# Shaping an antibody against a prophage killer protein

A phenylalanine projects from a helix of the prophage maintenance system killer protein, a nonpolar landmark in a site rich in lysine and arginine. The binder facing this target is an antibody Fv. All structures and binding outcomes here are computational estimates, and none has been measured.

Target sequence: MEYRYLSSSDLIYVNKRVLEFTGEKQEVIQYPEGLSVIIEQPQMVLFGHELYPSLWLKAAFILQKSTKKHIFTDGNKRTAYVITKLFLKLNGYGLKVSKSQGIALMLSVTTSADSEEMMQKVAVFLEKNSVRSNK

Starting design: VH: QVQLVQSGAEVKKPGASVKVSCKASGYTFLLYYIEWVRQAPRQGLEWMGEIDSDDGYTRLNQKFKDRVTMTRDTSTSTVYMELSSLRSEDTAVYYCARSLFLLKDNYWGQGTLVTVSS VL: DIVMTQTPLSLSVTPGQPASISCRSSQSLRYLKDENLLYWYLHKPGQPPQLLIYEASKRFSGVPDRFSGSGSGTDFTLKISRVEAEDVGVYYCMQGLEDPDTFGGGTKVEIK

Backbone model:
């Protein structure tokens, strides 16, 4: 199945919109190599197989790395949440969580190690709480 | 540029329903939530709930859960709040407002007065 | 529900003098590290509420620097260093940590 992926302009756009909510000024990107990681690795193929072979692992990678990599000067956690929802939407899924579930997800990602084990847990959570969209 | 325009004032009898609209313009509708807040005479502000403009998922104040319905129409960028089984205590100004996950901003509708009288 | 308690209920202030409003929550509003999901609004007659402060201490875009928020956990304060005529209205604190979002009872600020 072919997936649709985020571009660097998508990430920058979303971060800018998040910052507009907070009224903070733009110094948008402080770690541009991290931006390339978010764009490129979800679609990467090494030695004939996908590095992140499911939609849910790709989404979990985006959430975890966008939260942990400090790509932007501010708004990284909120940007990470929004771009993960956007990625799922591009691929026909809507993340449906309560406020408390969303807070718990972001707290667990923020306070945990940047590990494959945590990424798998996030992928399970995202799959369980996403529904296919008719849009 | 960002604008939320609400439907006009309504007068209802107890037991009826009211449906207030909130039309959004000037921003990407699907990226944001719309929440509803009301103020009854001589009272403070009261949060009623919110709707995700993207998928229509709602989070409702338990106080209103059985009487309030929130919907959206993505083709017209419009959110609706319907309150049923109206009581005199529901007389209030009803506001819609834009928000995002864990974020509030300053884009509000102009308010809609709903008067419930017998 | 998280209960938000504001004091005082009203203030009558000479123009140019400071004002201070307290808000206490029934439980901690700390979300992550030093982030508190506490907001301050000003509600002027005939207008929708205006956001002044988010995350307890951060001024929203366009809010004058005479407004400052402080506090953490359960105890929060809004200060106006020099009250102006345009600051008249009812001030509300609000928590966004748990559903339902809940507001304080309000503090009416008037000019003497």
């Amino acid at each position: 199945m072919e997936y649709r992926y985020l571009s660097s302009s998508d990430l920058i756009y979303v971060n800018k919109r998040v910052l507009e909510f907070t009224g903070e000024k733009q110094e948008v990107i402080q770690y541009p190599e991290g931006l390339s990681v978010i764009i490129e690795q979800p679609q990467m193929v090494l030695f004939g197989h996908e590095l992140y072979p499911s939609l849910w692992l790709k989404a979990a990678f985006i959430l975890q790395k966008s939260t942990k990599k400090h790509i932007f000067t501010d708004g990284n956690k909120r940007t990470a949440y929004v771009i993960t929802k956007l990625f799922l939407k591009l691929n026909g899924y809507g993340l449906k969580v309560s406020k408390s579930q969303g807070i718990a997800l972001m707290l667990s990602v923020t306070t945990s190690a940047d590990s494959e084990e945590m990424m798998q847990k996030v992928a399970v959570f995202l799959e369980k709480n996403s529904v296919r969209s008719n849009k | 540029q960002v604008q939320l325009v609400q439907s006009g004032a309504e007068v209802k009898k107890p037991g009826a329903s009211v449906k207030v609209s909130c039309k959004a313009s000037g921003y990407t509708f699907l990226l944001y939530y719309i929440e509803w807040v009301r103020q009854a005479p001589r009272q403070g502000l009261e949060w009623m709930g919110e709707i995700d403009s993207d998928d229509g998922y709602t989070r409702l104040n338990q106080k209103f859960k059985d009487r309030v319905t929130m919907t959206r129409d993505t083709s017209t960028s419009t959110v609706y709040m319907e309150l049923s089984s109206l009581r005199s205590e529901d007389t209030a100004v009803y506001y819609c407002a834009r928000s995002l996950f864990l974020l509030k901003d300053n884009y509000w509708g102009q308010g809609t007065l709903v008067t419930v009288s017998s | 529900d998280i209960v938000m308690t504001q004091t005082p209920l009203s203030l009558s202030v000479t123009p140019g003098q400071p004002a201070s409003i307290s808000c206490r929550s029934s439980q901690s509003l700390r979300y992550l590290k030093d982030e508190n999901l506490l907001y301050w609004y000003l509600h002027k007659p005939g207008q929708p509420p205006q956001l002044l402060i988010y995350e307890a201490s951060k001024r929203f875009s366009g809010v004058p620097d005479r407004f400052s928020g402080s506090g953490s956990g359960t105890d929060f304060t809004l200060k106006i260093s020099r009250v102006e005529a345009e600051d008249v209205g009812v001030y509300y604190c609000m928590q966004g940590l748990e559903d339902p979002d809940t507001f304080g009872g309000g503090t009416k600020v008037e000019i003497k």

Binder residues are labelled heavy or light, and numbering is sequential along each chain, without an antibody numbering scheme. Each trial is made on the best design so far and compared with it.

## Heavy CDR3 and light CDR2

Trial 1, heavy Phe101Tyr, lowers predicted affinity. The original ring, in CDR3, lies against the target's Tyr81, Gly102 and Ile103, whereas the variant has no reliable modelled placement. Tyrosine adds only a hydroxyl, which may be costly to strip of water in this largely nonpolar patch.

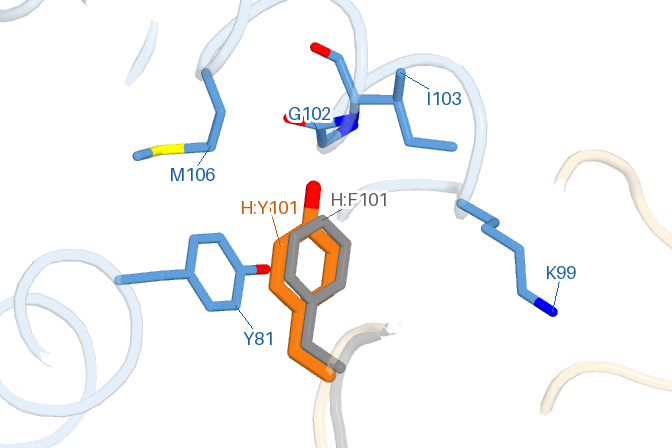
Heavy Phe101Tyr, with the old side chain in gray, the new in orange, and target residues including Tyr81, Gly102 and Ile103 in blue. These views use one predicted model apiece and draw its polar contacts as dashes; the text counts only contacts that most of the models share.

In trial 2, light Glu55Phe gives a poorer predicted binder. This CDR2 glutamate forms a salt bridge with the target's Arg78. Phenylalanine removes the charge and adds bulk, and the model no longer settles on a trustworthy complex.

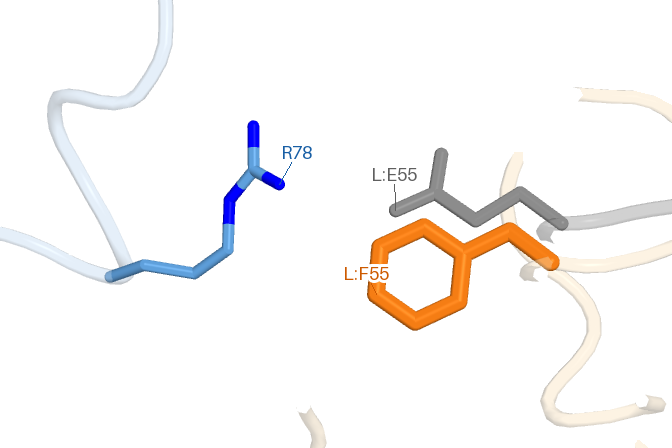
Light Glu55Phe beside the target's Arg78.

Light Glu55Gln, trial 3, also comes out behind in the prediction, again with uncertain docking. Glutamine keeps roughly the shape of glutamate but is neutral. Together, the two substitutions suggest that the target's Arg78 calls for a negative charge here, and light Glu55 stays.

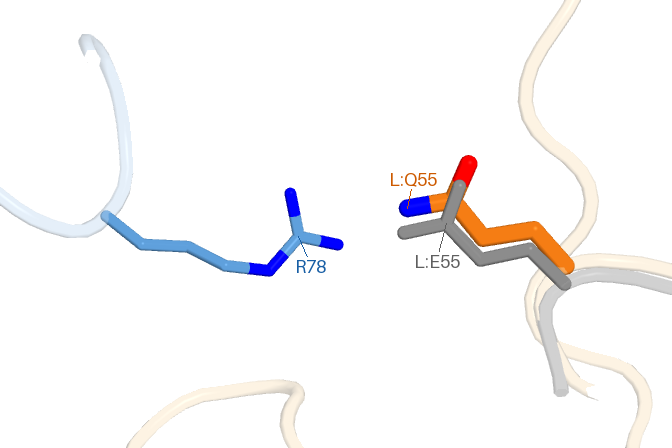
Light Glu55Gln beside the target's Arg78.

Trial 4 makes heavy Ser99Ile, and predicted affinity is lower. The CDR3 serine only grazes the target's Phe21, so it has little direct contact to lose. A branched side chain might disturb the loop, but there is no dependable structure of the variant in which to check this.

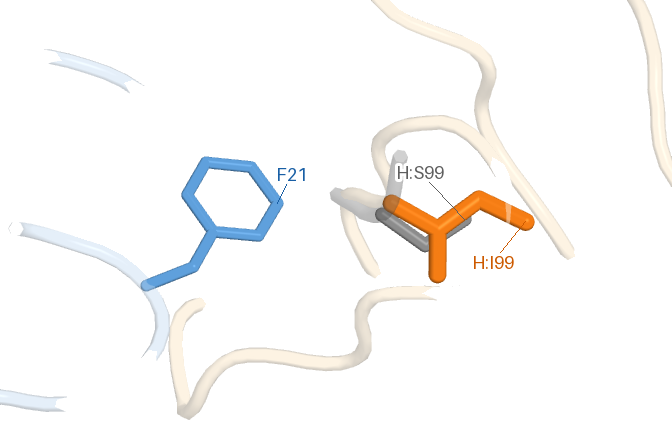
Heavy Ser99Ile near the target's Phe21.

## Across the heavy-chain loops

With heavy Leu31Gln/Asp105Asn in trial 5, predicted affinity is about the same. In CDR1, leucine hardly reaches the target's Tyr13, while glutamine rests against it and forms a hydrogen bond. In CDR3, asparagine preserves the aspartate's contact with target Phe21. Elsewhere, heavy Arg59 loses its contact with target Ser98. A new hydrogen bond need not bring a net gain, and neither change is kept.

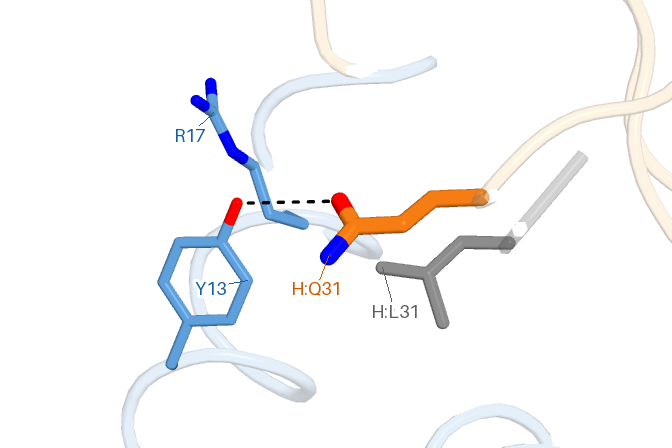
Heavy Leu31Gln with the target's Tyr13 and Arg17.

Trial 6, heavy Asp52Glu/Phe101Met, yields a poorer predicted binder. Beforehand, the CDR2 aspartate pairs with the target's Lys85 and the phenylalanine meets target Tyr81; afterward, the binder cannot be placed with confidence. The longer acid may misalign the salt bridge, or flexible methionine may substitute poorly for a flat ring. The starting design remains the best so far.

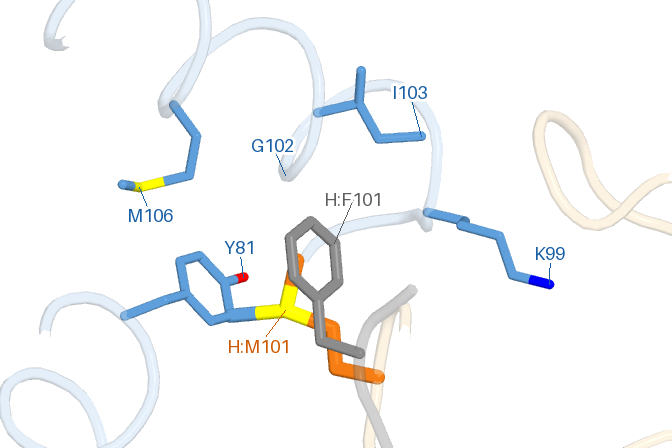
Heavy Phe101Met among the target's Tyr81, Gly102, Ile103 and Met106.

In trial 7, heavy Leu103Ser makes predicted affinity much higher. The CDR3 leucine sits against the target's Phe21 and Arg78. Serine still touches that ring but now hydrogen-bonds to the arginine, as does the backbone of neighbouring heavy Leu102. Heavy Arg98 also gains a salt bridge to target Glu20, although heavy Phe101 lets go of target Ile103. A small polar side chain probably gives the arginine's charged end both room and hydrogen-bond partners, which leucine cannot. The change is carried forward.

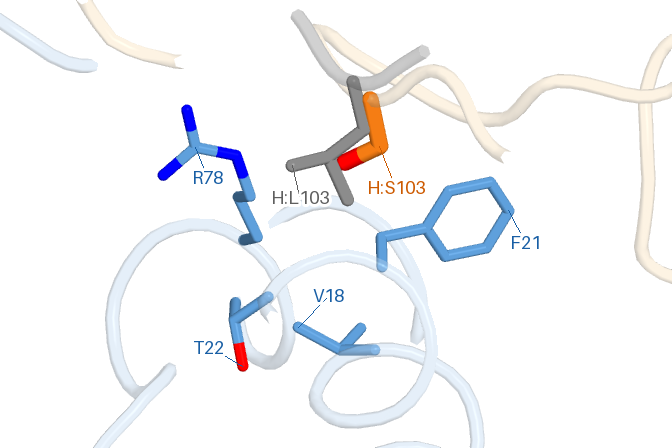
Heavy Leu103Ser with the target's Val18, Phe21, Thr22 and Arg78.

Trial 8 repeats heavy Phe101Tyr on this new background and comes out far behind in the prediction. Tyrosine retains the phenylalanine's contacts with the target's Tyr81, Gly102 and Met106, reaches target Arg78, and hydrogen-bonds to the backbone of target Gly102. These contacts do not explain the loss. A penalty for burying the hydroxyl would fit both tyrosine trials, but remains an inference.

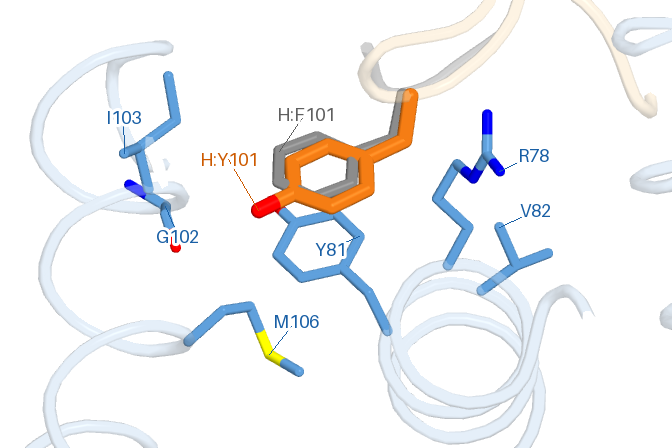
Heavy Phe101Tyr among the target's Arg78, Tyr81, Gly102 and Met106.

Heavy Asp105Ser, trial 9, leaves predicted affinity essentially level. Serine only brushes the target's Phe21, on which aspartate rests, while light Leu97 picks up contact with target Ile103. As with the earlier asparagine, the negative charge appears dispensable at this stage. The change is not adopted.

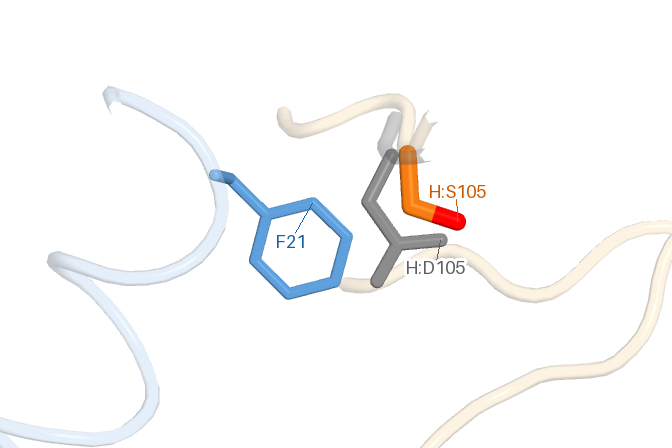
Heavy Asp105Ser near the target's Phe21.

Trial 10 combines heavy Tyr57Asn/Ser103Ile and gives a much poorer predicted binder. In CDR2, asparagine touches the target's Lys96 as tyrosine does. In CDR3, isoleucine lies against target Val18 and Arg78 but cannot supply serine's hydrogen bond. Target Phe21 loses contact with this position and with heavy Tyr32 and Leu100. The result fits a preference for a small polar residue at heavy position 103, though the other change may share the blame.

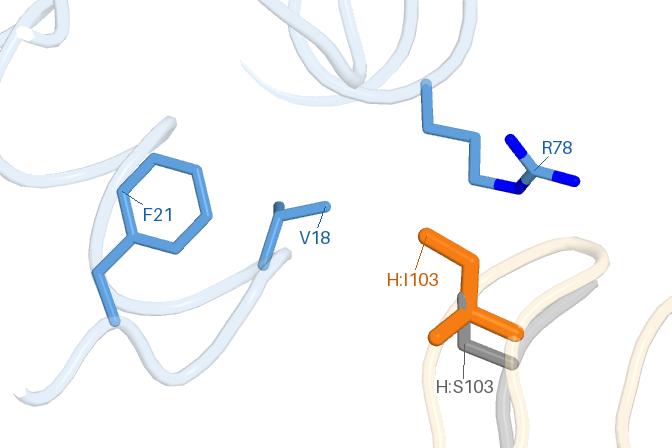
Heavy Ser103Ile with the target's Val18, Phe21 and Arg78.

## Light CDR3 and the first two heavy loops

In trial 11, light Asp99Trp makes predicted affinity much lower. This CDR3 aspartate nestles against the target's Lys99 and forms a salt bridge with it; with tryptophan, no convincing arrangement emerges. Light Asp101 and the backbone of light Gly96 engage the same lysine, so a large neutral ring plausibly disrupts a polar cradle for its charge.

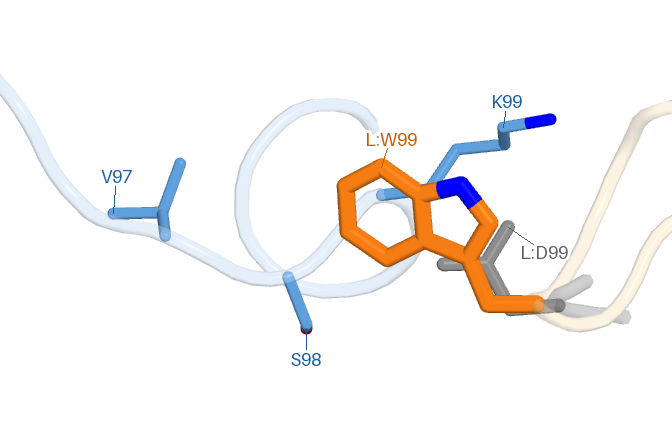
Light Asp99Trp beside the target's Val97, Ser98 and Lys99.

Heavy Thr28Pro/Asp55Glu, trial 12, comes out far ahead in the prediction. In CDR1, proline trades threonine's hydrogen bond to the target's Tyr13 for packing against that residue and target Arg17. In CDR2, the aspartate by now pairs with target Lys96. Glutamate, one methylene longer, instead pairs with target Lys89, touches target Gly94 and hydrogen-bonds to target Ser133. Nearby, heavy Tyr57 spreads onto the target's strand residues Gly94, Leu95 and Val131.

Proline may stiffen its loop, and glutamate's reach may seat CDR2 more closely, but the trial cannot separate their contributions. Both join heavy Leu103Ser in the best design so far.

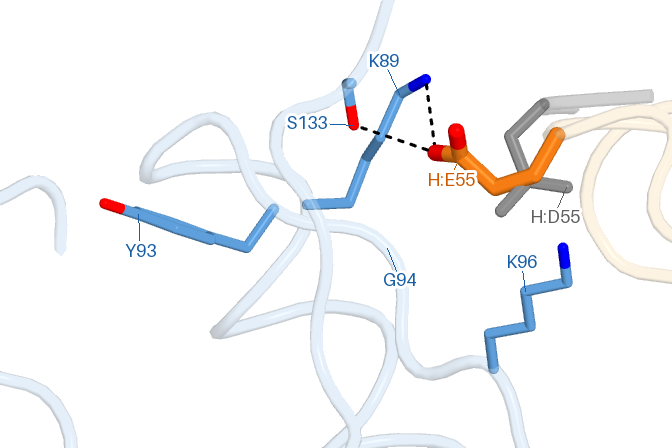
Heavy Asp55Glu with the target's Lys89, Gly94, Lys96 and Ser133.

## The flanks of heavy CDR3

Trial 13 introduces heavy Lys104Ser, and predicted affinity is much lower. Neither side chain does more than skim the target's Phe21. However, heavy Ser103 loses its hydrogen bond to target Arg78 and heavy Tyr32 leaves target Arg17, while heavy Leu100 and Leu102 find new packing. The lysine may therefore act indirectly, by helping to hold the loop's shape.

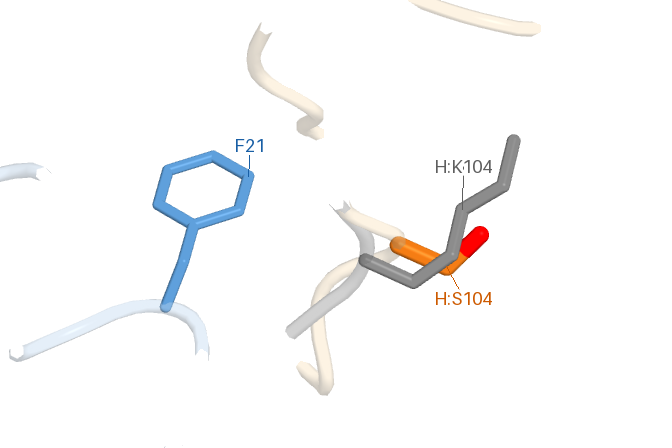
Heavy Lys104Ser near the target's Phe21.

Trial 14, heavy Ser99Pro/light Tyr31Trp, produces a much poorer predicted binder. The binder shifts on the target: proline meets target Lys99, whereas serine lies at the edge of target Phe21. In light CDR1, tryptophan keeps tyrosine's contact with target Ile103 and adds target Leu107. Heavy Tyr33 gains hydrogen bonds, but heavy CDR1 loses packing on the target's Tyr13, Arg17 and Phe21. Proline, like isoleucine before it, may distort CDR3, although the larger tryptophan could also drive the shift.

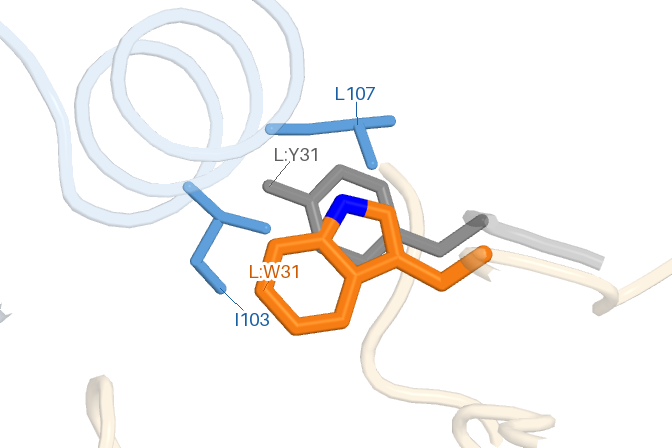
Light Tyr31Trp with the target's Ile103 and Leu107, the old binder laid onto the new pose.

With heavy Asp105Ile in trial 15, the design falls behind in the prediction. Aspartate rests on the target's Phe21, close to the like charge of target Glu20. Isoleucine removes that possible repulsion but makes no lasting contact, and heavy Tyr32 loses its hold on target Arg17 and Glu20. Since asparagine and serine are tolerated on earlier backgrounds, polarity or an unbranched beta carbon may matter more than charge.

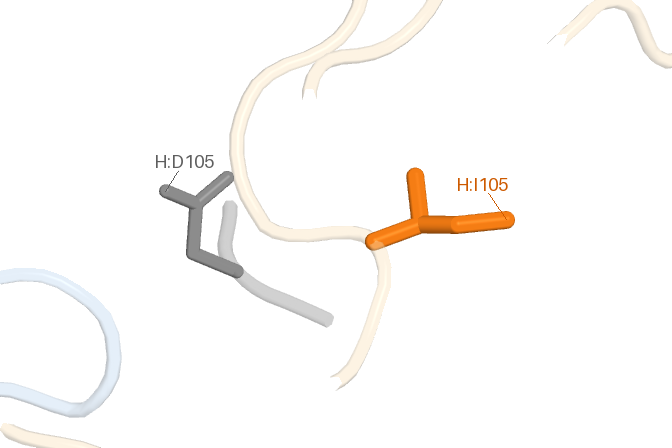
Heavy Asp105Ile, with the old binder laid onto the new pose and no target residue near enough to draw.

## Heavy CDR2 and light CDR1

In trial 16, heavy Tyr57Asn/light Tyr31Phe makes predicted affinity much lower. The heavy-chain tyrosine covers the target's Gly94, Leu95, Lys96 and Val131, of which asparagine reaches only the lysine. The light-chain phenylalanine keeps target Ile103 and adds target Leu107. Loss of the broad ring over the strands is the likelier cause, but heavy Tyr57Asn is never tested alone.

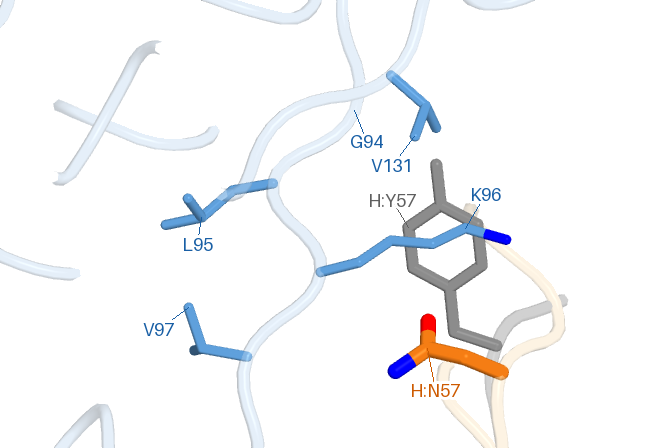
Heavy Tyr57Asn with the target's Gly94, Leu95, Lys96 and Val131.

## The whole interface

The best design overall carries heavy Thr28Pro/Asp55Glu/Leu103Ser and an unchanged light chain. It is a much better predicted binder than the start, and its interface is modelled with confidence.

Final design: VH: QVQLVQSGAEVKKPGASVKVSCKASGYPFLLYYIEWVRQAPRQGLEWMGEIDSDEGYTRLNQKFKDRVTMTRDTSTSTVYMELSSLRSEDTAVYYCARSLFLSKDNYWGQGTLVTVSS VL: DIVMTQTPLSLSVTPGQPASISCRSSQSLRYLKDENLLYWYLHKPGQPPQLLIYEASKRFSGVPDRFSGSGSGTDFTLKISRVEAEDVGVYYCMQGLEDPDTFGGGTKVEIK

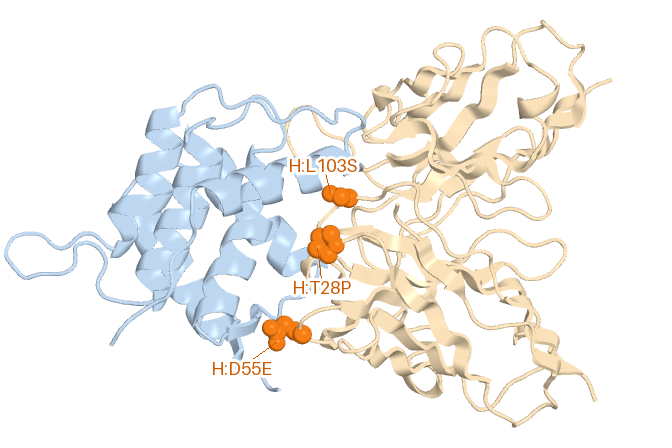
The final complex, with the target in pale blue, the binder in pale orange and the side chains that differ from the start as orange spheres.

The predictions favor acidic side chains opposite this target's positive charges: light Glu55 at target Arg78, light Asp99 at target Lys99, and heavy Asp52, Asp54 and Glu55 along target Lys85 and Lys89. In heavy CDR3, they favor phenylalanine at position 101 against target Tyr81 and a small hydrogen-bonding residue at position 103, between target Phe21 and Arg78. Heavy Pro28, the longer acid at heavy position 55 and the ring of heavy Tyr57 also appear useful, on evidence from paired changes only.

The predictions argue against neutralizing light Glu55 or Asp99, adding a hydroxyl to heavy Phe101, or placing bulky aliphatic residues at heavy positions 99, 103 and 105. They also favor keeping heavy Ser99 and Lys104, which scarcely meet the target but may position the residues that do.